# Reshaping a Nanobody's Loops Against Ferredoxin III

The target is Ferredoxin III from Pseudomonadota, and the binder is a nanobody; residues are numbered sequentially along each chain as shown.

Target sequence: MQTQTRDGRAWTPDYLLAIDARVCIGCGRCYKVCGRGVMTLMGVTDEDELVDPDEDDIERKVMALVDAGACIGCGACARVCPTNCQRHGAA

Starting binder sequence: QVQLVESGGGLVQAGGSLRLSCAASGIEIRYIYMAWYRQDPGKQRALVARINILGATKYDDSVKGRFTISRDNAKNTVHLQMNSLKPEDTAVYYCNAGYDYGPESYWGQGTQVTVSS

Folding the sequences together gives this model.
């Protein structure tokens, strides 16, 4: 799939395909820059269950994909991510 | 695009074992949940087993201790090891995958499991 800049230059979306929960630090930067509901913050229990991040007894937080279809492929989340936890590519 | 293909079903006597496999293409399974559902004639699909992106598992109470879901990320395949099979385990089993809390999910075409007395 291709799209164009406002002046017609070809531009190929680079969609967020995956977040590696083992590498993600749960900082939330990708969520703030995206704004489209593609990913959300989750809590991780000591039994590796994904729960609401406001639950008690959370060991850590991670970002998780929840609506990949909302992604427009702008790449902003990759530019702000402090780790190499994200994979991007064609739809 | 994304495809899930089940295999390993068949006819087995009660007390026997089967190993179902679900090969995925077009997506890396280590980044998505994987699950097995069953469908009885005229009923909705029901969850049998699920493994999340971190490896945590959940099972229907009727299969706990007998079935084990596992994934092989290198082969991009999820398995359901079915032990101590009972006639009531007879159903079509479907592989399911998707993003945790996301609206999108993918389904295989199903594999028949038949357990005879």
């Amino acid at each position: 799939m291709q799209t164009q800049t406002r002046d017609g230059r070809a531009w190929t979306p680079d969609y967020l395909l995956a977040i590696d929960a083992r590498v993600c630090i749960g900082c939330g930067r990708c969520y703030k820059v995206c704004g489209r509901g593609v990913m959300t913050l989750m809590g991780v229990t000591d039994e590796d269950e994904l729960v609401d991040p406001d639950e008690d007894d959370i060991e850590r937080k991670v970002m998780a994909l929840v609506d990949a279809g909302a992604c427009i492929g702008c790449g902003a989340c990759a530019r702000v991510c402090p780790t190499n936890c994200q994979r991007h590519g064609a739809a | 695009q994304v495809q899930l293909v089940e295999s390993g079903g068949g006819l087995v006597q009660a007390g026997g074992s089967l190993r179902l496999s679900c090969a995925a293409s077009g997506i890396e399974i280590r980044y998505i949940y994987m699950a097995w559902y069953r469908q009885d004639p005229g009923k909705q699909r029901a969850l049998v087993a699920r493994i999340n992106i971190l490896g945590a598992t959940k099972y229907d109470d009727s299969v706990k201790g007998r079935f084990t879901i596992s994934r092989d990320n290198a082969k991009n395949t999820v398995h359901l090891q079915m032990n101590s099979l009972k006639p009531e385990d007879t159903a079509v089993y479907y592989c399911n995958a998707g993003y945790d809390y996301g609206p999108e999910s993918y389904w295989g075409q199903g594999t028949q499991v038949t357990v005879s007395s």

All structures and binding effects described here were computed, not measured in a laboratory.

## 1. L54->E/Y99->W

This design changed two binder residues, L54 in CDR2 and Y99 in CDR3, and it ranked far lower than the starting design, which stayed the baseline. In the baseline, L54 packed against the target's A21, V44, D48 and L50, while Y99 packed on L65 and A68. The model found no reliable placement for either new side chain. An acid at 54 would trade a greasy contact for a negative charge beside D48, which probably hurt. Because the edits came together, though, the share owed to Y99->W is unknown.

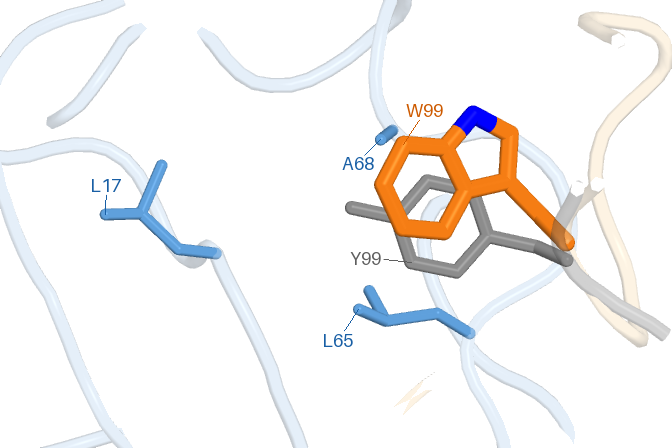
Y99->W laid onto the earlier design's pose, with the old side chain in gray, the new one in orange and target residues L17, L65 and A68 in blue. In every panel, a dashed line is a polar contact in that particular model; the text goes by what most predictions agree on, which may be fewer bonds.

## 2. G102->E

The edit replaced a CDR3 glycine with glutamate, and it was predicted to weaken binding, so the baseline was unchanged. G102 had made only slight contact with the target's V66, and its neighbor P103 packed on D67. E102 could not be placed with confidence. A likely reason is that the edit brought a bulky negative charge into a spot that had held no side chain, close to the acidic D67.

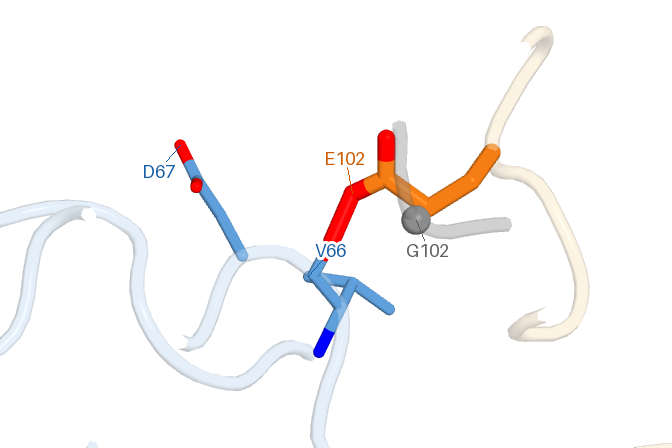
G102->E near target residues V66 and D67.

## 3. G55->D

Here a CDR2 glycine became aspartate. The design ranked higher than the baseline and replaced it, so D55 was carried forward. G55 had made no steady contact with the target, whereas D55 formed a salt bridge with the target's R22. Next to it, L54 gained a backbone H-bond to R22 and packed on that residue, while giving up its packing on L50. The simplest inference is charge pairing: an acid suits a position facing an arginine.

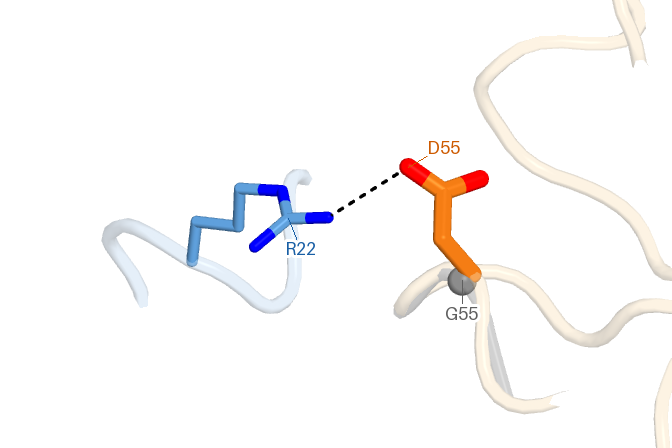
G55->D near target residue R22.

## 4. Y99->E

With D55 in place, Y99 in CDR3 was changed to glutamate. The edit was computed to be unfavorable, and Y99 stayed. In the baseline, the tyrosine packed on the target's L65, V66 and A68. E99 kept only an H-bond from its side chain to the backbone of A68.

Contacts shifted elsewhere too. The binder's R30 formed a salt bridge with D20, though it sat near the like-charged R22, and the binder's R50 formed one with E49. Against that, Y31 lost its packing on I19, and L54 lost both its backbone H-bond to R22 and its packing there. The new salt bridges evidently did not compensate, perhaps because a charged, non-aromatic side chain is a poor partner for L65 and V66.

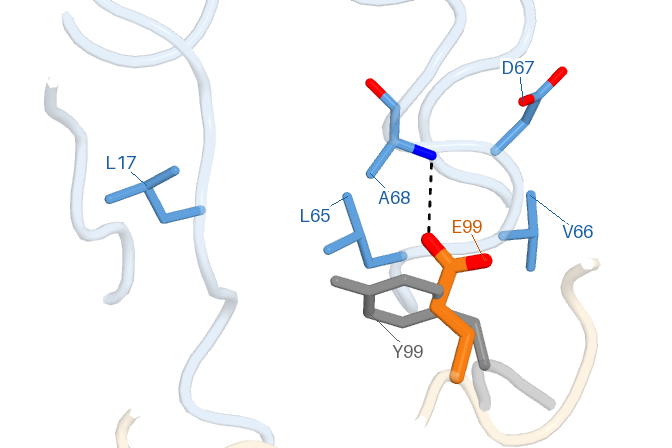
Y99->E near target residues L17, L65, V66, D67 and A68.

## 5. N52->F

This edit put phenylalanine in place of an asparagine in CDR2. The design was expected to be a much weaker binder, and N52 was kept. The asparagine's side chain had made an H-bond to the backbone of the target's D48, but F52 had no dependable modelled position. Phenylalanine is larger and cannot form that H-bond through its side chain, which plausibly accounts for the drop.

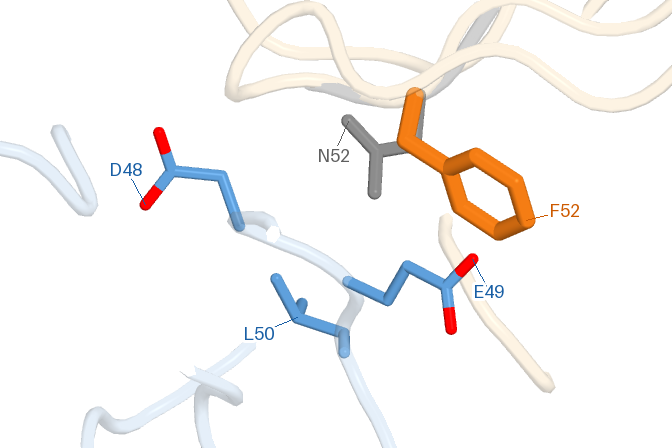
N52->F near target residues D48, E49 and L50.

## 6. I53->F

One position along CDR2, isoleucine was exchanged for phenylalanine. This was expected to hurt binding badly, so the baseline kept I53. The isoleucine packed on the target's A21 and L50, and the model gave no trustworthy pose for F53. Both side chains are greasy, so loss of hydrophobic character is not the obvious explanation. The greater size of the aromatic ring is a more likely one.

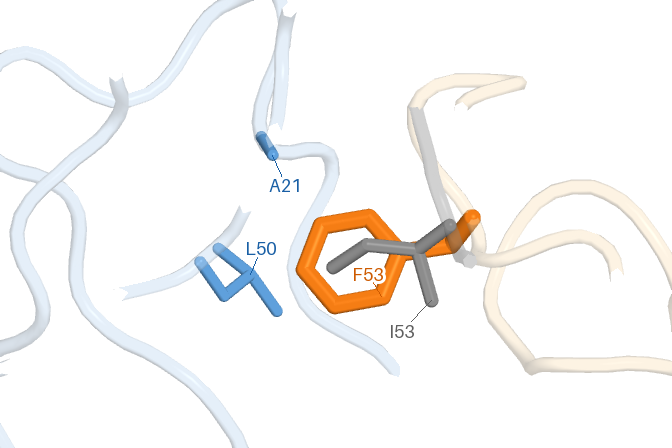
I53->F near target residues A21 and L50.

## 7. D100->E

In CDR3, aspartate was lengthened to glutamate. The edit was predicted to strengthen binding, and E100 joined D55 in the new baseline. Both the old and the new side chain packed on the target's L50, so the listed contacts do not distinguish them. Glutamate keeps the negative charge but has one more carbon in its chain, and that extra length may have improved the packing.

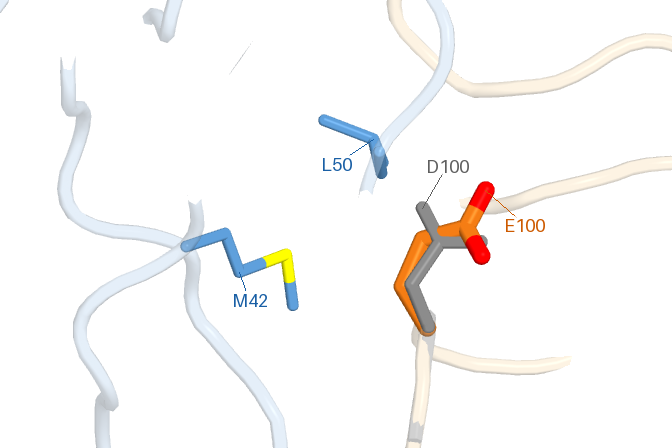
D100->E near target residues M42 and L50.

## 8. D55->R/E100->L

This design altered both of the positions changed so far, turning D55 into arginine and E100 into leucine. It ranked far lower, and the baseline kept D55 and E100. D55 had held a salt bridge with the target's R22, and E100 had packed on L50. Neither replacement settled into a confident position. R55 would set a positive charge against the positive R22, a probable source of trouble. The pair was tested only together, so the effect of E100->L cannot be separated out.

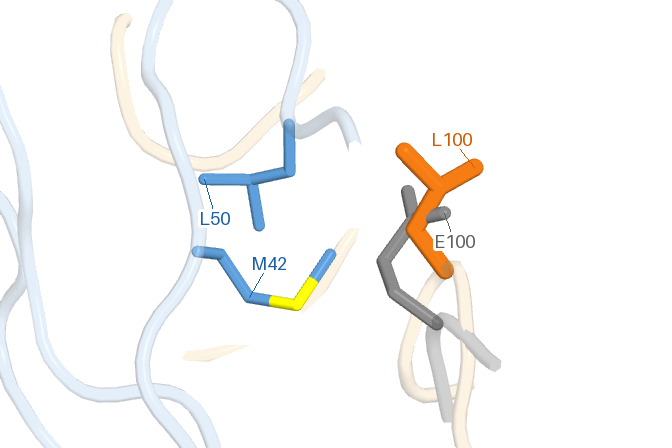
E100->L near target residues M42 and L50.

## 9. N52->D

The CDR2 asparagine was tested again, this time as aspartate, a side chain of nearly the same size. The result was computed to be strongly unfavorable, and N52 remained. Its side-chain H-bond to the backbone of D48 had no counterpart in the new model, where D52 lacked a confident placement. The probable cause is charge, since the edit added a negative group beside the target's acidic D48 and E49.

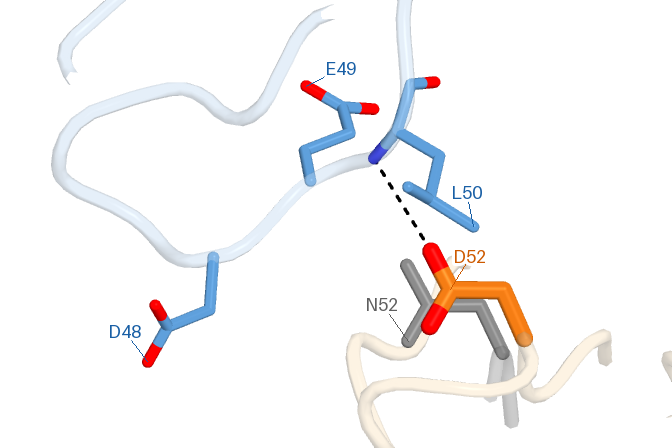
N52->D near target residues D48, E49 and L50.

## 10. E28->D/N52->S

Two edits were made here: E28 in CDR1 was shortened to aspartate, and N52 in CDR2 became serine. The design ranked lower, and neither edit was carried forward. D28 preserved the salt bridge that E28 had made with the target's R87. S52, in contrast, lost the H-bond to the backbone of D48 and made only marginal contact with that residue, although the binder's A56 gained packing on E49. The shorter reach of serine may explain the lost H-bond, but the pairing leaves the blame unproven.

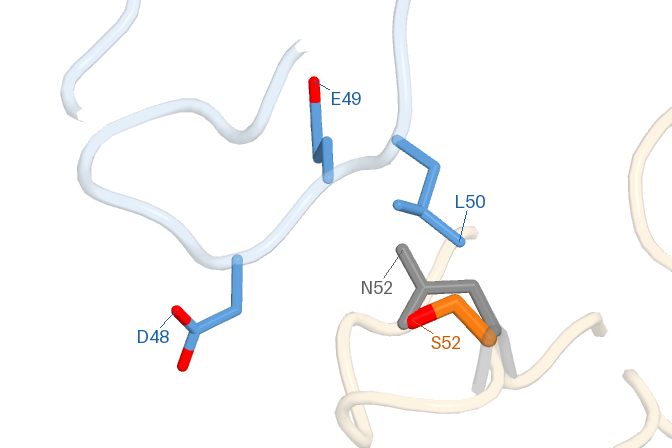
N52->S near target residues D48, E49 and L50.

## 11. I53->L

Isoleucine 53 in CDR2 was swapped for leucine, its isomer. The design ranked about level with the baseline, which was left unchanged. I53 had packed on the target's L50 and made a backbone H-bond to R22. L53 kept the packing but not the H-bond, while N52 gained packing on L50 and A56 gained packing on E49. Leucine matches isoleucine in size and greasiness, which fits the small net effect.

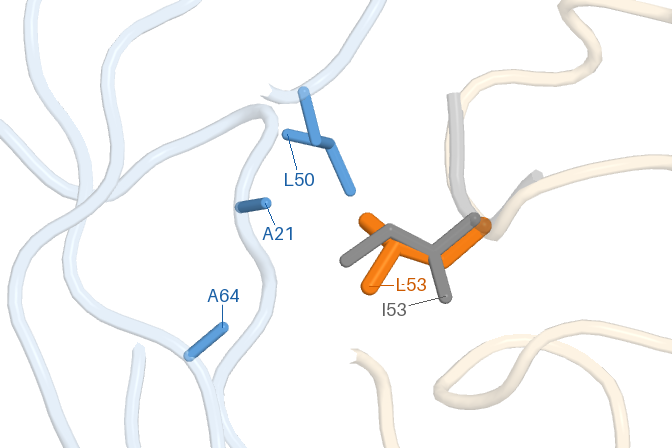
I53->L near target residues A21, L50 and A64.

## 12. Y99->F

This edit removed only the hydroxyl group from Y99 in CDR3. It was expected neither to help nor to hurt noticeably, and the baseline kept Y99. Tyrosine and phenylalanine packed on the same three target residues, L65, V66 and A68. The aromatic ring appears to supply the contact here, with the hydroxyl adding little.

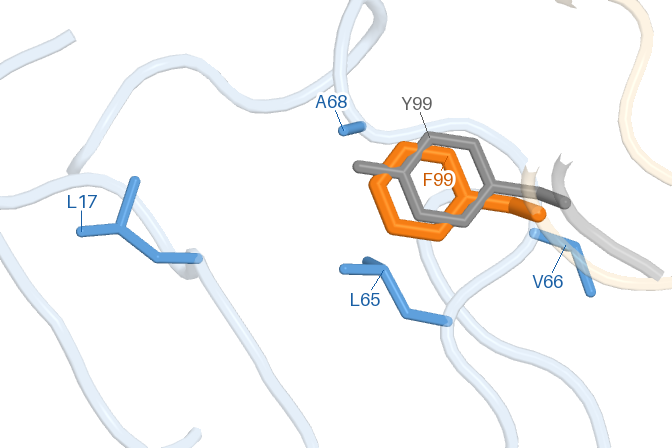
Y99->F near target residues L17, L65, V66 and A68.

## 13. E28->D/P103->I

E28 in CDR1 was again shortened to aspartate, now together with a change of P103 in CDR3 to isoleucine. The predicted binding was nearly unchanged, so the baseline stood. This time D28 made only faint contact with the target's R87, in place of the salt bridge from E28. I103 kept the proline's packing on D67 and added a backbone-to-backbone H-bond with V66. The loss at one position may have offset the gain at the other, but the design cannot show this.

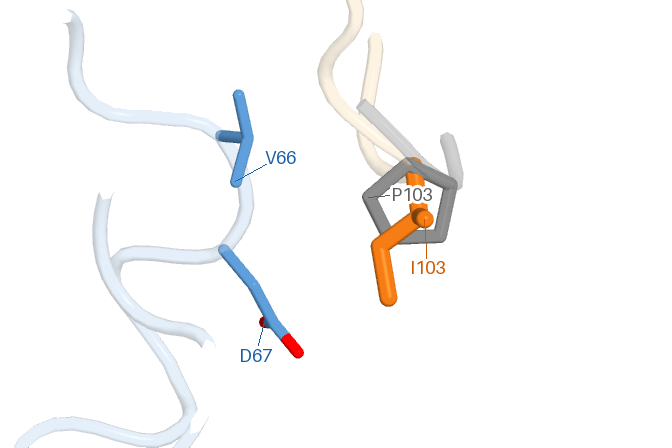
P103->I near target residues V66 and D67.

## 14. E28->Y

At the same CDR1 position, glutamate was replaced with tyrosine. The edit was predicted to weaken binding, and E28 was retained. The salt bridge to the target's R87 disappeared, leaving Y28 with little contact there. Tyrosine is neutral at ordinary pH, so it cannot replace the charge pairing, which is the likeliest reason for the lower rank.

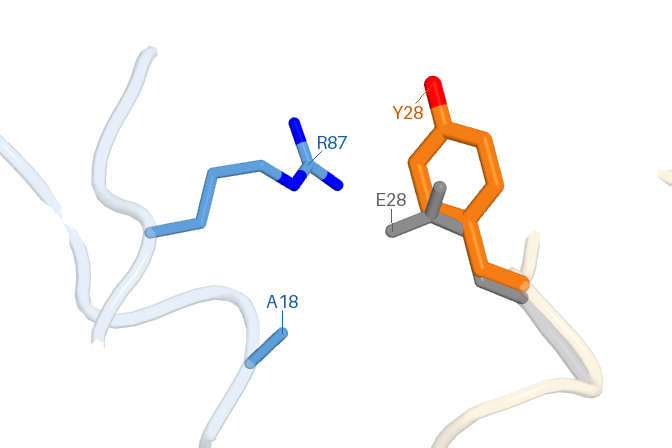
E28->Y near target residues A18 and R87.

## 15. Y99->H/Y101->K

Two CDR3 tyrosines were changed at once, Y99 to histidine and Y101 to lysine. The design was expected to be a stronger binder than the baseline and took its place, carrying H99 and K101 forward with D55 and E100. H99 still packed on the target's L65 and V66 but no longer on A68. K101 still packed on M42 but lost the side-chain H-bond that Y101 had made to the backbone of L50. The listed contacts therefore shrank and do not explain the improvement, nor can it be assigned to either edit.

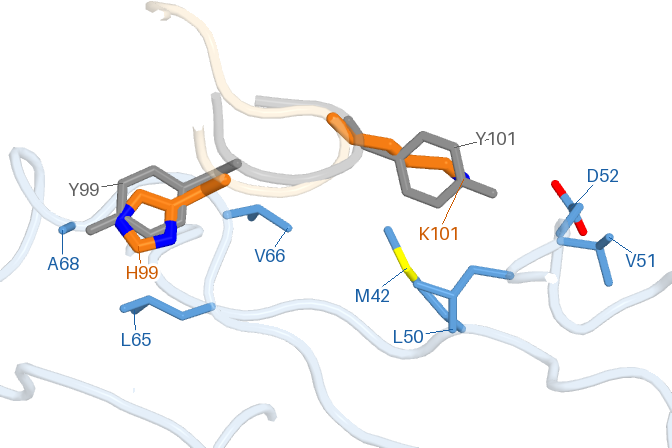
Y99->H and Y101->K near target residues M42, L50, V51, D52, L65, V66 and A68.

## 16. A56->S

In CDR2, alanine 56 became serine. The design came out roughly even with the baseline, which kept A56. The alanine had packed on the target's D48 and E49. S56 still packed on D48 and added H-bonds to the backbone of E47 and to E49, while the binder's K58 gained packing on E49. L54, however, lost its packing on R22, and that loss may have cancelled the added polar contacts.

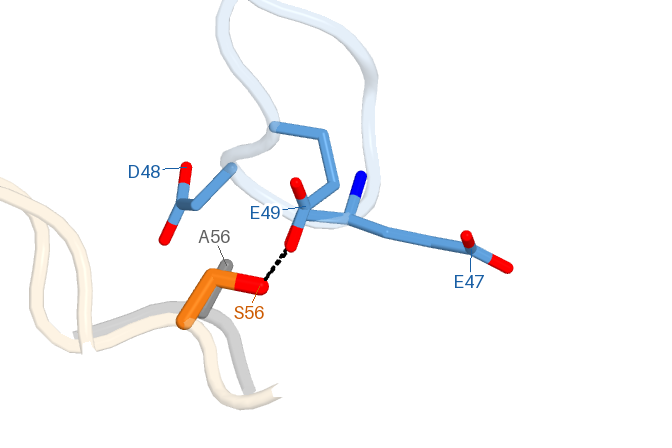
A56->S near target residues E47, D48 and E49.

## The final design

The best design was the one from trial 15, carrying G55->D, D100->E, Y99->H and Y101->K. It ranked far higher than the starting design, though its modelled interface is only moderately confident.

Final binder sequence: QVQLVESGGGLVQAGGSLRLSCAASGIEIRYIYMAWYRQDPGKQRALVARINILDATKYDDSVKGRFTISRDNAKNTVHLQMNSLKPEDTAVYYCNAGHEKGPESYWGQGTQVTVSS

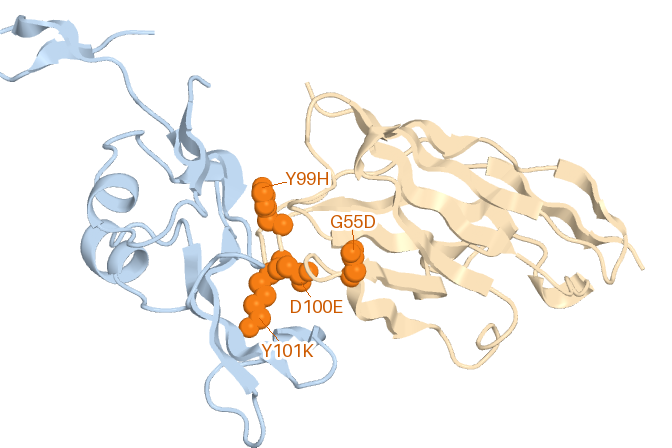
The whole final complex, with the target in pale blue, the binder in pale orange and the side chains that differ from the start as orange spheres.

## What this target wants from a binder

The predictions favor a CDR2 that combines compact greasy side chains with well-placed polar ones. At 53, isoleucine and leucine served about equally against L50, while phenylalanine did much worse. L54 packs among A21, R22, V44 and D48, and glutamate there looks risky, though it was tried only alongside another edit. Position 52 favors asparagine, whose side chain H-bonds to the backbone of D48: phenylalanine and aspartate both fared far worse, and serine did worse in a paired design.

Charge should complement the target. The predictions favor an acid at 55 facing R22, and glutamate at 28 facing R87. Shortening E28 to aspartate was never tested alone, so its cost is unclear. R30 and R50 are modelled in salt bridges with D20 and E49, but neither was varied. Extra negative charge near D48 or D67 is best avoided, as N52->D and G102->E suggest.

In CDR3, position 99 favors a ring against L65 and V66. Tyrosine and phenylalanine were equivalent, histidine appeared in the best design, and glutamate was worse; tryptophan was tested only in a poor pair. Glutamate is preferred to aspartate at 100, near M42 and L50. Lysine at 101 is promising, but its contribution cannot be separated from that of H99.